The target is the ribonuclease P protein component from Bacteroidales.

Target sequence: MAYPWRVVWSVNPHRPEVAQFLISVPKKRLRHAVDRVQMRRRCREAYRLSRHLLPSPCPGIDIAFIYVADAVTPYPKTLRAMTKMLSSISQAVLPR

Starting minibinder: QEEEEFTSEELKELAREIIEEVDEEEEDGDDDGSDALKALKFMAQMLLLNYEAAEERGSEEAEEAEEKFNEAIRLLLEIKESGDFEIYQQ

Predicted complex (target, then binder):
């Protein structure tokens, strides 16, 4: 888990390759839609910059990123969190 | 936030509720949101299967698996209730 985000992920044996992810920014965390859109965009950008941390080829996995802070947070926190989450997933899906 | 531990049966029921609600949403015939809902359903299904497999082992792993299952299902419920999520594929 990596504040301001948490992650839930699972291997999907029915999809041979491709990581699929969703991003959730709940209304109870950020009440203004513009803030929710901003945090989703930041999460997506951080993923794009960090996806090289996942194996290539990557086993099929489903990933859910959930925002858990009660305010907008600076982009560097999101980027650092994404690096930690993807590194953790990569270690878990690579047995060796 | 205060929290009471859910029993293992309560956690399984919550996971099944996520799966059922996604199935009901599919009847709307909307394509754009359905990929994200399908991902939520599949994740709930896989979490439930992995937890039930750990229970069948009947060990301390089952106890540890329950804690992780509890956290994961609560997060999936939060995502589903938010209604504000998008899916991406890479």
């Amino acid at each position: 888990m990596a504040y301001p985000w948490r992650v839930v992920w699972s291997v999907n044996p029915h999809r041979p390759e491709v990581a699929q992810f969703l991003i959730s920014v709940p209304k109870k965390r950020l009440r203004h839609a513009v803030d929710r859109v901003q945090m989703r965009r930041r999460c997506r950008e951080a993923y794009r910059l960090s996806r090289h941390l996942l194996p290539s080829p990557c086993p099929g996995i489903d990933i859910a990123f959930i925002y858990v802070a009660d305010a907008v947070t600076p982009y560097p926190k999101t980027l650092r969190a994404m690096t930690k989450m993807l590194s953790s997933i990569s270690q878990a899906v690579l047995p060796r | 936030q205060e929290e009471e531990e859910f029993t293992s049966e309560e956690l399984k029921e919550l996971a099944r509720e996520i799966i059922e609600e996604v199935d009901e949403e599919e009847e709307d015939g909307d394509d754009d949101g359905s990929d994200a809902l399908k991902a939520l359903k599949f994740m709930a299904q896989m979490l439930l299967l992995n937890y039930e497999a750990a229970e069948e082992r009947g060990s301390e792993e089952a106890e540890e698996a329950e804690e992780k299952f509890n956290e994961a299902i609560r997060l999936l419920l939060e995502i589903k209730e938010s209604g504000d999520f998008e899916i991406y594929q890479q």

All structures and binding effects here are computed, and only experiments could confirm them.

The first candidate carries F42Y/E71L/Y88L, and the modelled interaction gets weaker. In the starting binder, F42 lies against target N12, P13 and H14, E71 forms a salt bridge with target R6, and Y88 rests on target F21, I23 and R44. Leucine can supply neither the charge of E71 nor the broad ring of Y88, but the candidate cannot be placed reliably on the target, and the responsible replacement is unknown.

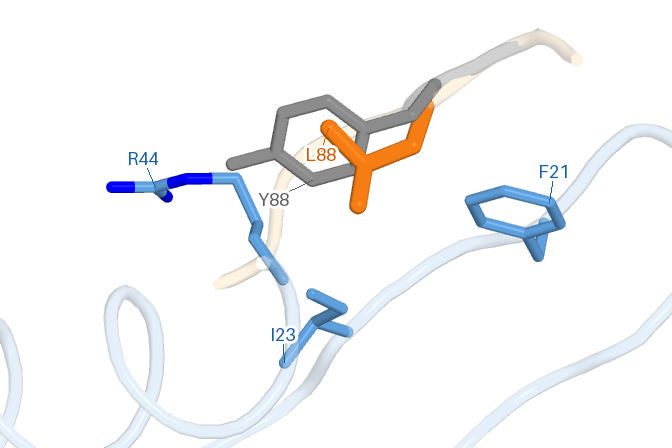
Y88L beside target F21, I23 and R44, with the old side chain in gray, the new one in orange and target residues in blue. Throughout, dashed lines are the polar contacts of just the one model drawn; some don't hold up in repeat predictions, and the text doesn't count them.

E78W, made on its own, is predicted to be harmful. Binder E78, in helix 3, lies along target P26 and K28 and forms salt bridges with K28 and R29. The tryptophan version has no dependable docked structure. This basic loop probably suits a carboxylate better than a bulky neutral ring.

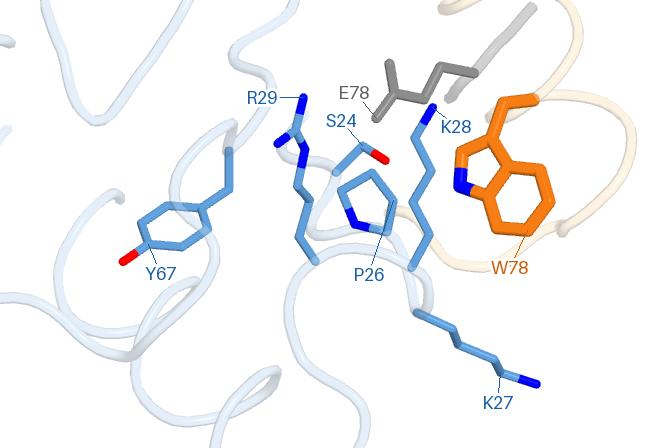
E78W near target P26, K27, K28 and R29.

With A39V/S82D, the design is expected to be a stronger binder. In helix 2, A39 only grazes target Q20, whereas the larger valine reaches target L22 and D62. In helix 3, D82 gives up the serine's hydrogen bond to target S24 but keeps touching P26, and it adds hydrogen bonds and a salt bridge with target K27. Binder E86 also pairs with target R40. Both fuller packing and charge complementarity may contribute, and this candidate becomes the parent sequence.

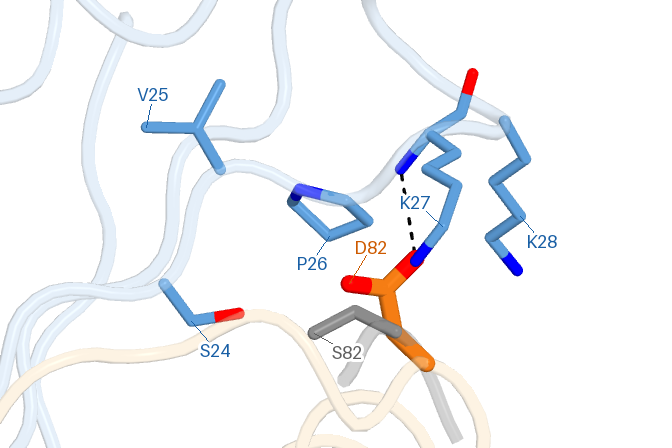
S82D at the target segment from S24 to K28.

L75E/D84N/F85L is predicted to destabilize the complex severely. The parent's L75 covers target R6, V8 and I66, its D84 pairs with target R36 and R40, and its F85 touches target S24. No trustworthy placement emerges for the candidate. Putting a charge on a largely hydrophobic patch and removing one from beside the arginines are both plausible causes.

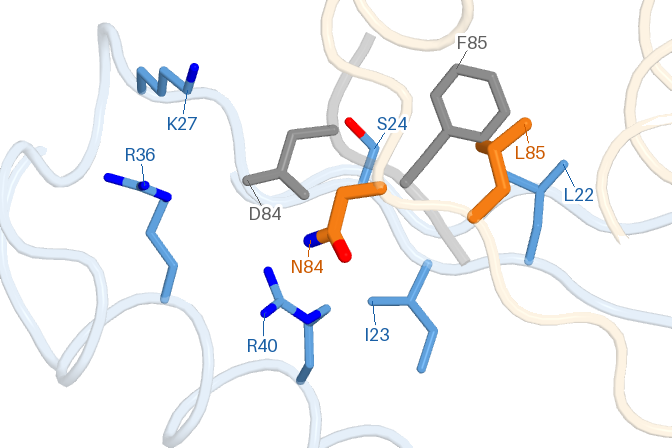
D84N/F85L with target L22, S24, R36 and R40.

The helix 2 replacements F42N/M43L/M46Q are expected to help. Where F42 rested on the target's N12 to H14 loop, asparagine stays against N12 and hydrogen-bonds to target D62 and the backbone of V11. Binder L43 keeps the methionine's contacts with target V8, W9 and D62, trading A64 for S10. Q46 retains target S10 and also reaches P13. The pattern suggests polar groups suit this rim while a hydrophobic side chain covers the neighboring strand. All three are carried forward.

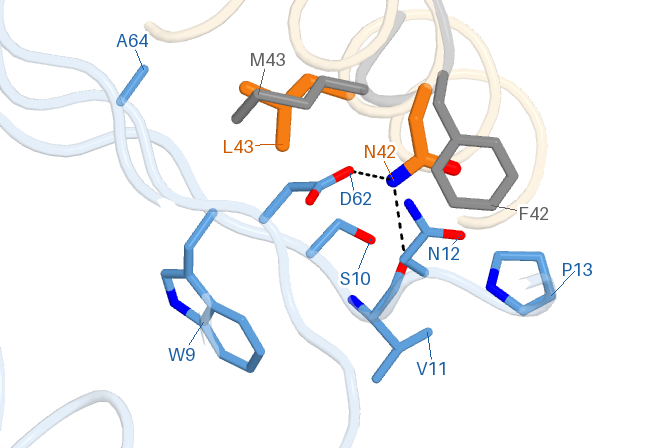
M43L/F42N among target W9, S10, V11, N12 and D62.

Q46A/A72K is predicted to be harmless but brings no gain, so the parent sequence stays. Alanine at binder position 46 loses target P13 and hardly reaches S10, and nearby N42 lets go of target V11 and N12. K72 touches target V8 just as the alanine did. Those rim contacts appear dispensable, unless the lysine offsets their loss.

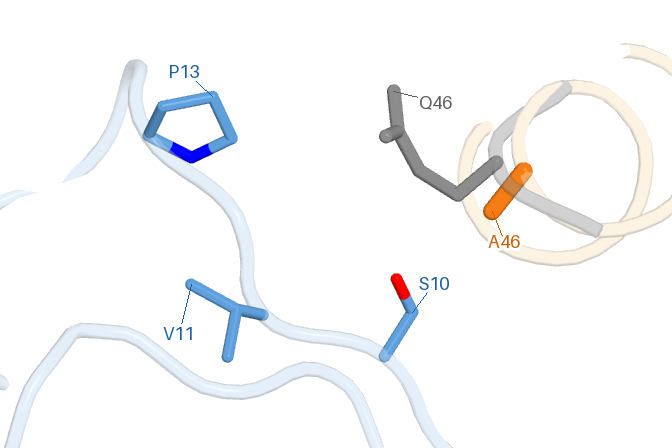
Q46A next to target S10, V11 and P13.

The modelled interaction gets much weaker with D82K/E86Y. Binder K82 holds no lasting contact where the aspartate engaged target P26 and K27. In the binder's strand, Y86 preserves the backbone hydrogen bond to target I23 and still leans on R40, but the salt bridge to that arginine is gone. Both replacements remove an acid facing a basic residue, and the lysine may also be repelled by target K27.

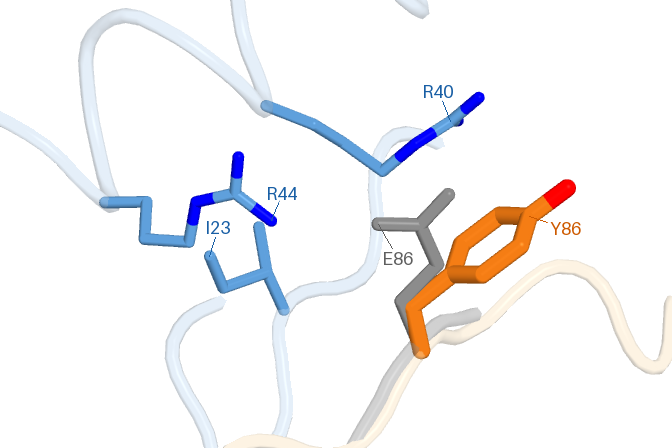
E86Y beside target I23, R40 and R44.

A72M/I79Q/Q89M is expected to hurt. Binder M72 remains on target V8, and M89 adds target V18 to the existing Q20 contact. I79 had packed against target L22, S24 and I66; glutamine leaves L22, hydrogen-bonds to S24 and touches P26 and I66. Binder D82 gains hydrogen bonds to the K27 and K28 backbone, while E78 loses its salt bridge to target R29. A polar amide on the hydrophobic L22 and I66 surface may cost more than the new bonds return.

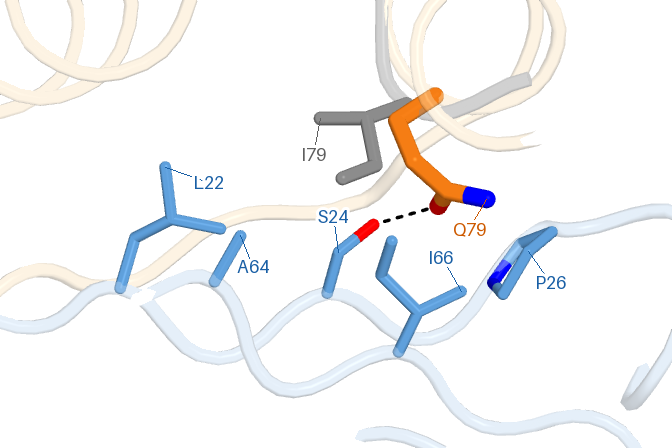
I79Q with target L22, S24, P26 and I66.

Y88H/Q89S, in the binder's strand, is predicted to stabilize the complex and gives a new parent sequence. Histidine keeps the backbone hydrogen bond to target F21 and the packing on F21 and R44. It loses the tyrosine's hydrogen bond to R44 and its contact with target I23, which binder E86 now touches. S89 only brushes target V18, A19 and Q20, where glutamine packed on Q20. Binder V39 also parts from target L22, and D84 from R36. These contacts offer no clear reason for the gain.

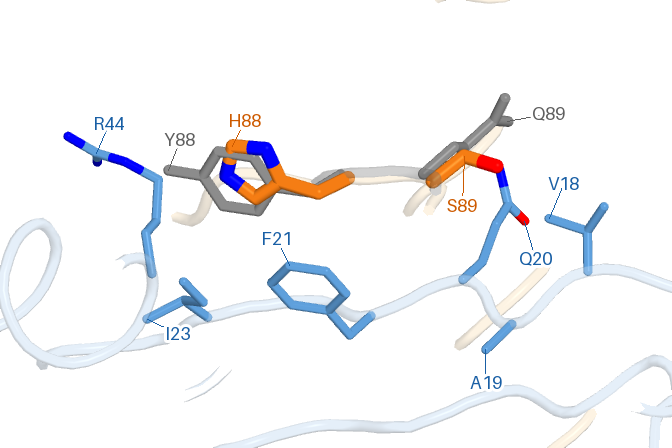
Y88H/Q89S along target V18 to F21, with I23 and R44.

The candidate E71I/L75A/H88N is expected to be a weaker binder. I71 still touches target R6 but cannot form the glutamate's salt bridge. A75 keeps target I66 while losing the leucine's reach to R6 and V8. N88 has the same target partners as histidine, F21 and R44, and binder D84 regains target R36. The thinner coverage by helix 3 is the most visible explanation, though the replacements are not tested apart.

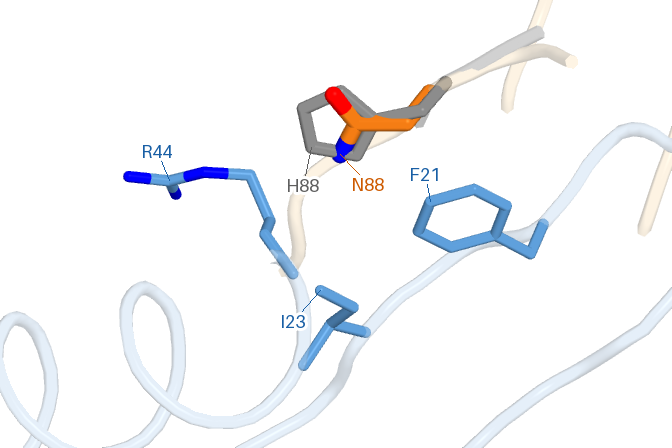
H88N against target F21, I23 and R44.

The single replacement E3F is predicted to be helpful and joins the parent sequence. Position 3 lies in a loop at the binder's N terminus, and neither glutamate nor phenylalanine makes steady contact with the target. The interface does not account for this result.

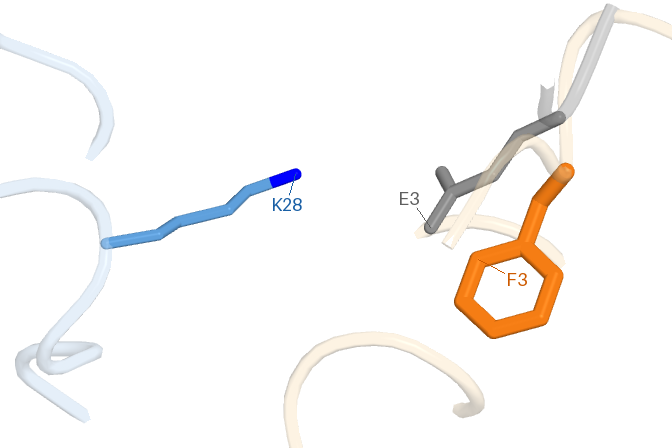
E3F, shown with target K28.

Under A36L/E86D, the modelled interaction gets weaker. Binder L36 skims target L22 much as alanine did. D86 retains the backbone bond to target I23 but no longer packs on it, and its salt bridge is with target R40 instead of R44. Binder L40 and F85 both lose target L22, although D84 picks up R36 and I87 picks up Q20. Since the charge is conserved, the shorter acid or disturbed packing around L22 may be responsible.

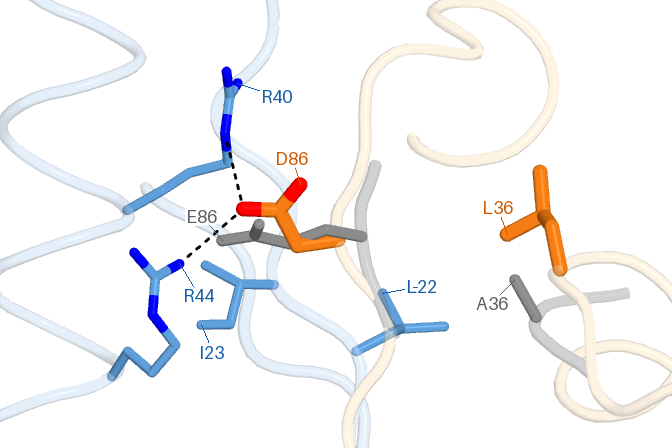
E86D/A36L around target L22, I23, R40 and R44.

L76P/E86Y is expected to hurt badly. In the parent, L76 sits on target V8 from within helix 3, and E86 forms a salt bridge with target R44. The candidate's position on the target is too uncertain to read contacts from. Proline probably disrupts the helix, and tyrosine again removes the acid at 86, as in the earlier D82K/E86Y candidate.

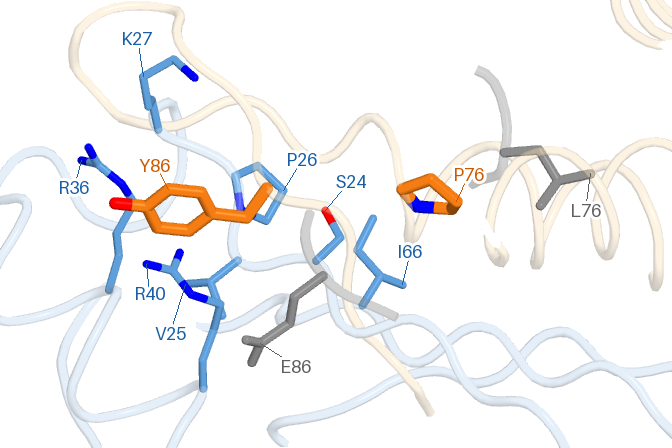
E86Y/L76P laid onto the parent's pose, with target S24 to K27, R36, R40 and I66.

L43T/E78A/Q90K is predicted to be very harmful. The smaller, more polar T43 makes only faint contact with target V8, W9, S10 and D62, all of which leucine covered. A78 abandons the target's P26 to R29 loop, including the salt bridges. K90 keeps the backbone bond to target A19 but loses Y47, and it now holds target R51 through its backbone while bringing a like charge nearby. Any of these could contribute, and the loss at 78 agrees with the E78W result.

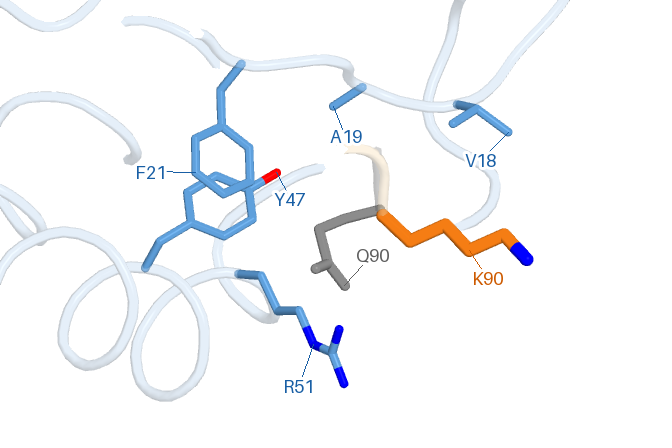
Q90K near target A19, Y47 and R51.

L47H/A72S/F85M makes the modelled interaction stronger, and all three replacements are kept. Binder L47 scarcely reached target V8, whereas histidine packs on it and hydrogen-bonds to the backbone of target W9. S72 stays on V8. M85 gives up the phenylalanine's contacts with target L22 and S24 and just brushes I23, while binder V39 settles onto target Q20 and L22. The histidine's bond to an exposed strand edge is a plausible source of the gain, but it is not isolated.

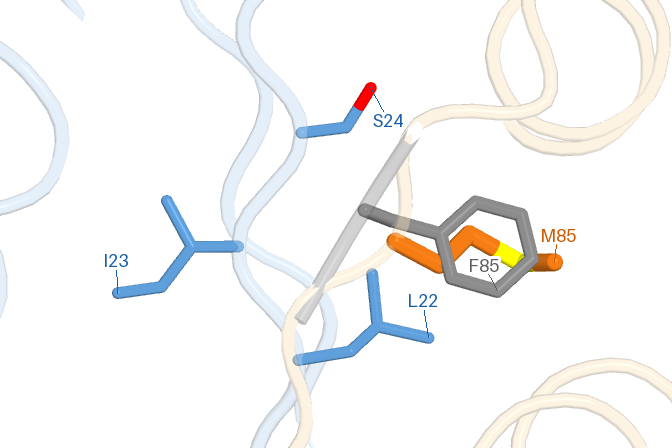
F85M beside target L22, I23 and S24.

L76I/D82T is expected to give a far weaker binder. Isoleucine, which branches closer to the backbone, nearly loses the contact that L76 makes with target V8. Binder T82 still touches target P26 but forms neither the hydrogen bonds nor the salt bridge with K27. Both new residues also favor helices less than leucine does, so poorer local structure could add to the lost contacts.

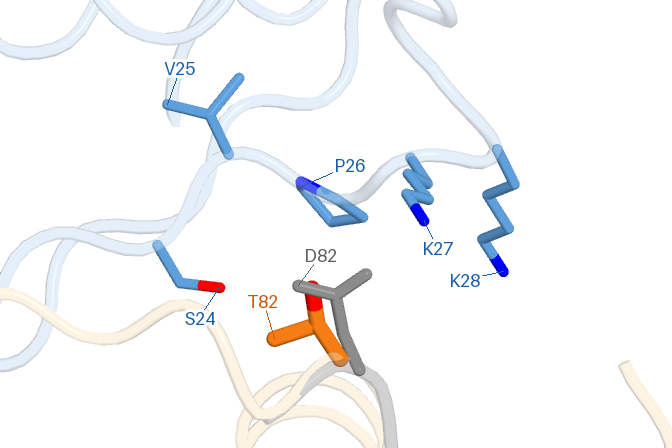
D82T at target S24 through K28.

D35A/A36G/M85F leaves the modelled interaction essentially unchanged, and the parent sequence is retained. Binder positions 35 and 36 stay at the fringe of target Q20 and L22, respectively. Restoring F85 brings back packing on target L22 and S24, and binder E86 again touches target I23. The lack of a net benefit suggests that this extra packing matters little or is offset by the helix 2 replacements.

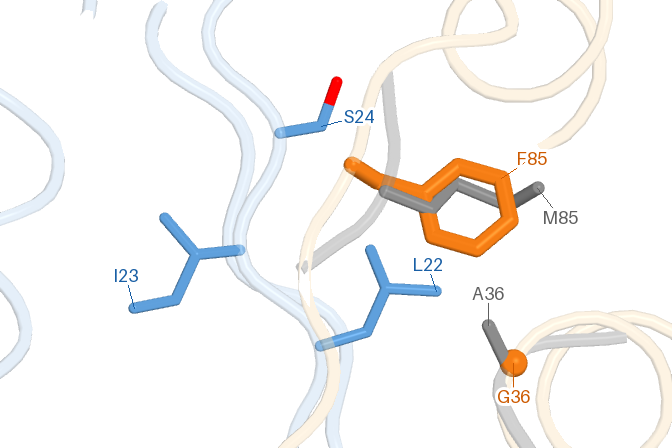
M85F/A36G near target L22, I23 and S24.

The best design overall is the L47H/A72S/F85M candidate, which has a confidently modelled interface and is predicted to bind much more strongly than the start. Altogether it carries E3F/A39V/F42N/M43L/M46Q/L47H/A72S/S82D/F85M/Y88H/Q89S.

Its sequence: QEFEEFTSEELKELAREIIEEVDEEEEDGDDDGSDALKVLKNLAQQHLLNYEAAEERGSEEAEEAEEKFNESIRLLLEIKEDGDMEIHSQ

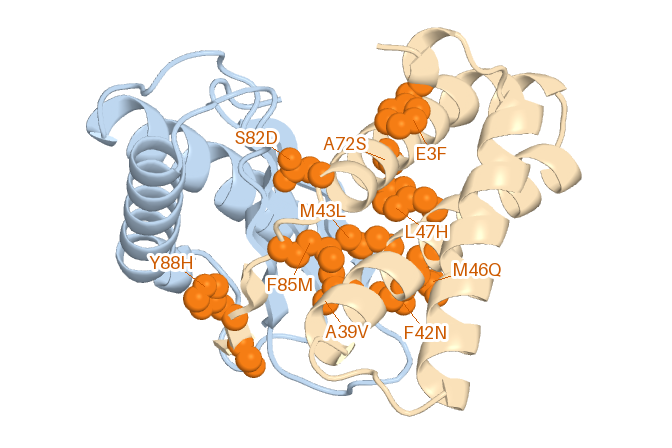
The whole final complex, with the target in pale blue, the binder in pale orange and side chains that differ from the start as orange spheres.

The predictions favor a binder that covers this target's sheet with hydrophobic side chains and meets the surrounding basic residues with acids. Binder V39, L40, L43, L75, L76, I79 and I87 supply the cover, mainly over target V8, L22 and I66. Binder E78 and D82 face the target's K27 to R29 loop, D84 and E86 face R40 and R44, and E71 faces R6. The binder's strand pairs through its backbone at 86, 88 and 90 with target I23, F21 and A19, with histidine favored at 88 and glutamine at 90 reaching R51. At the rim, polar N42 and H47 can hydrogen-bond to the backbone of target V11 and W9.

Binder positions 35, 36, 46, 72 and 85 appear to allow some variation. The predictions argue against neutralizing or reversing the acids, especially at 78, 82 and 86, against small or polar residues at 43, 75 and 79, and against proline or isoleucine at 76. Of these warnings, only the one at 78 rests on a replacement made alone; the others are inferred from combinations.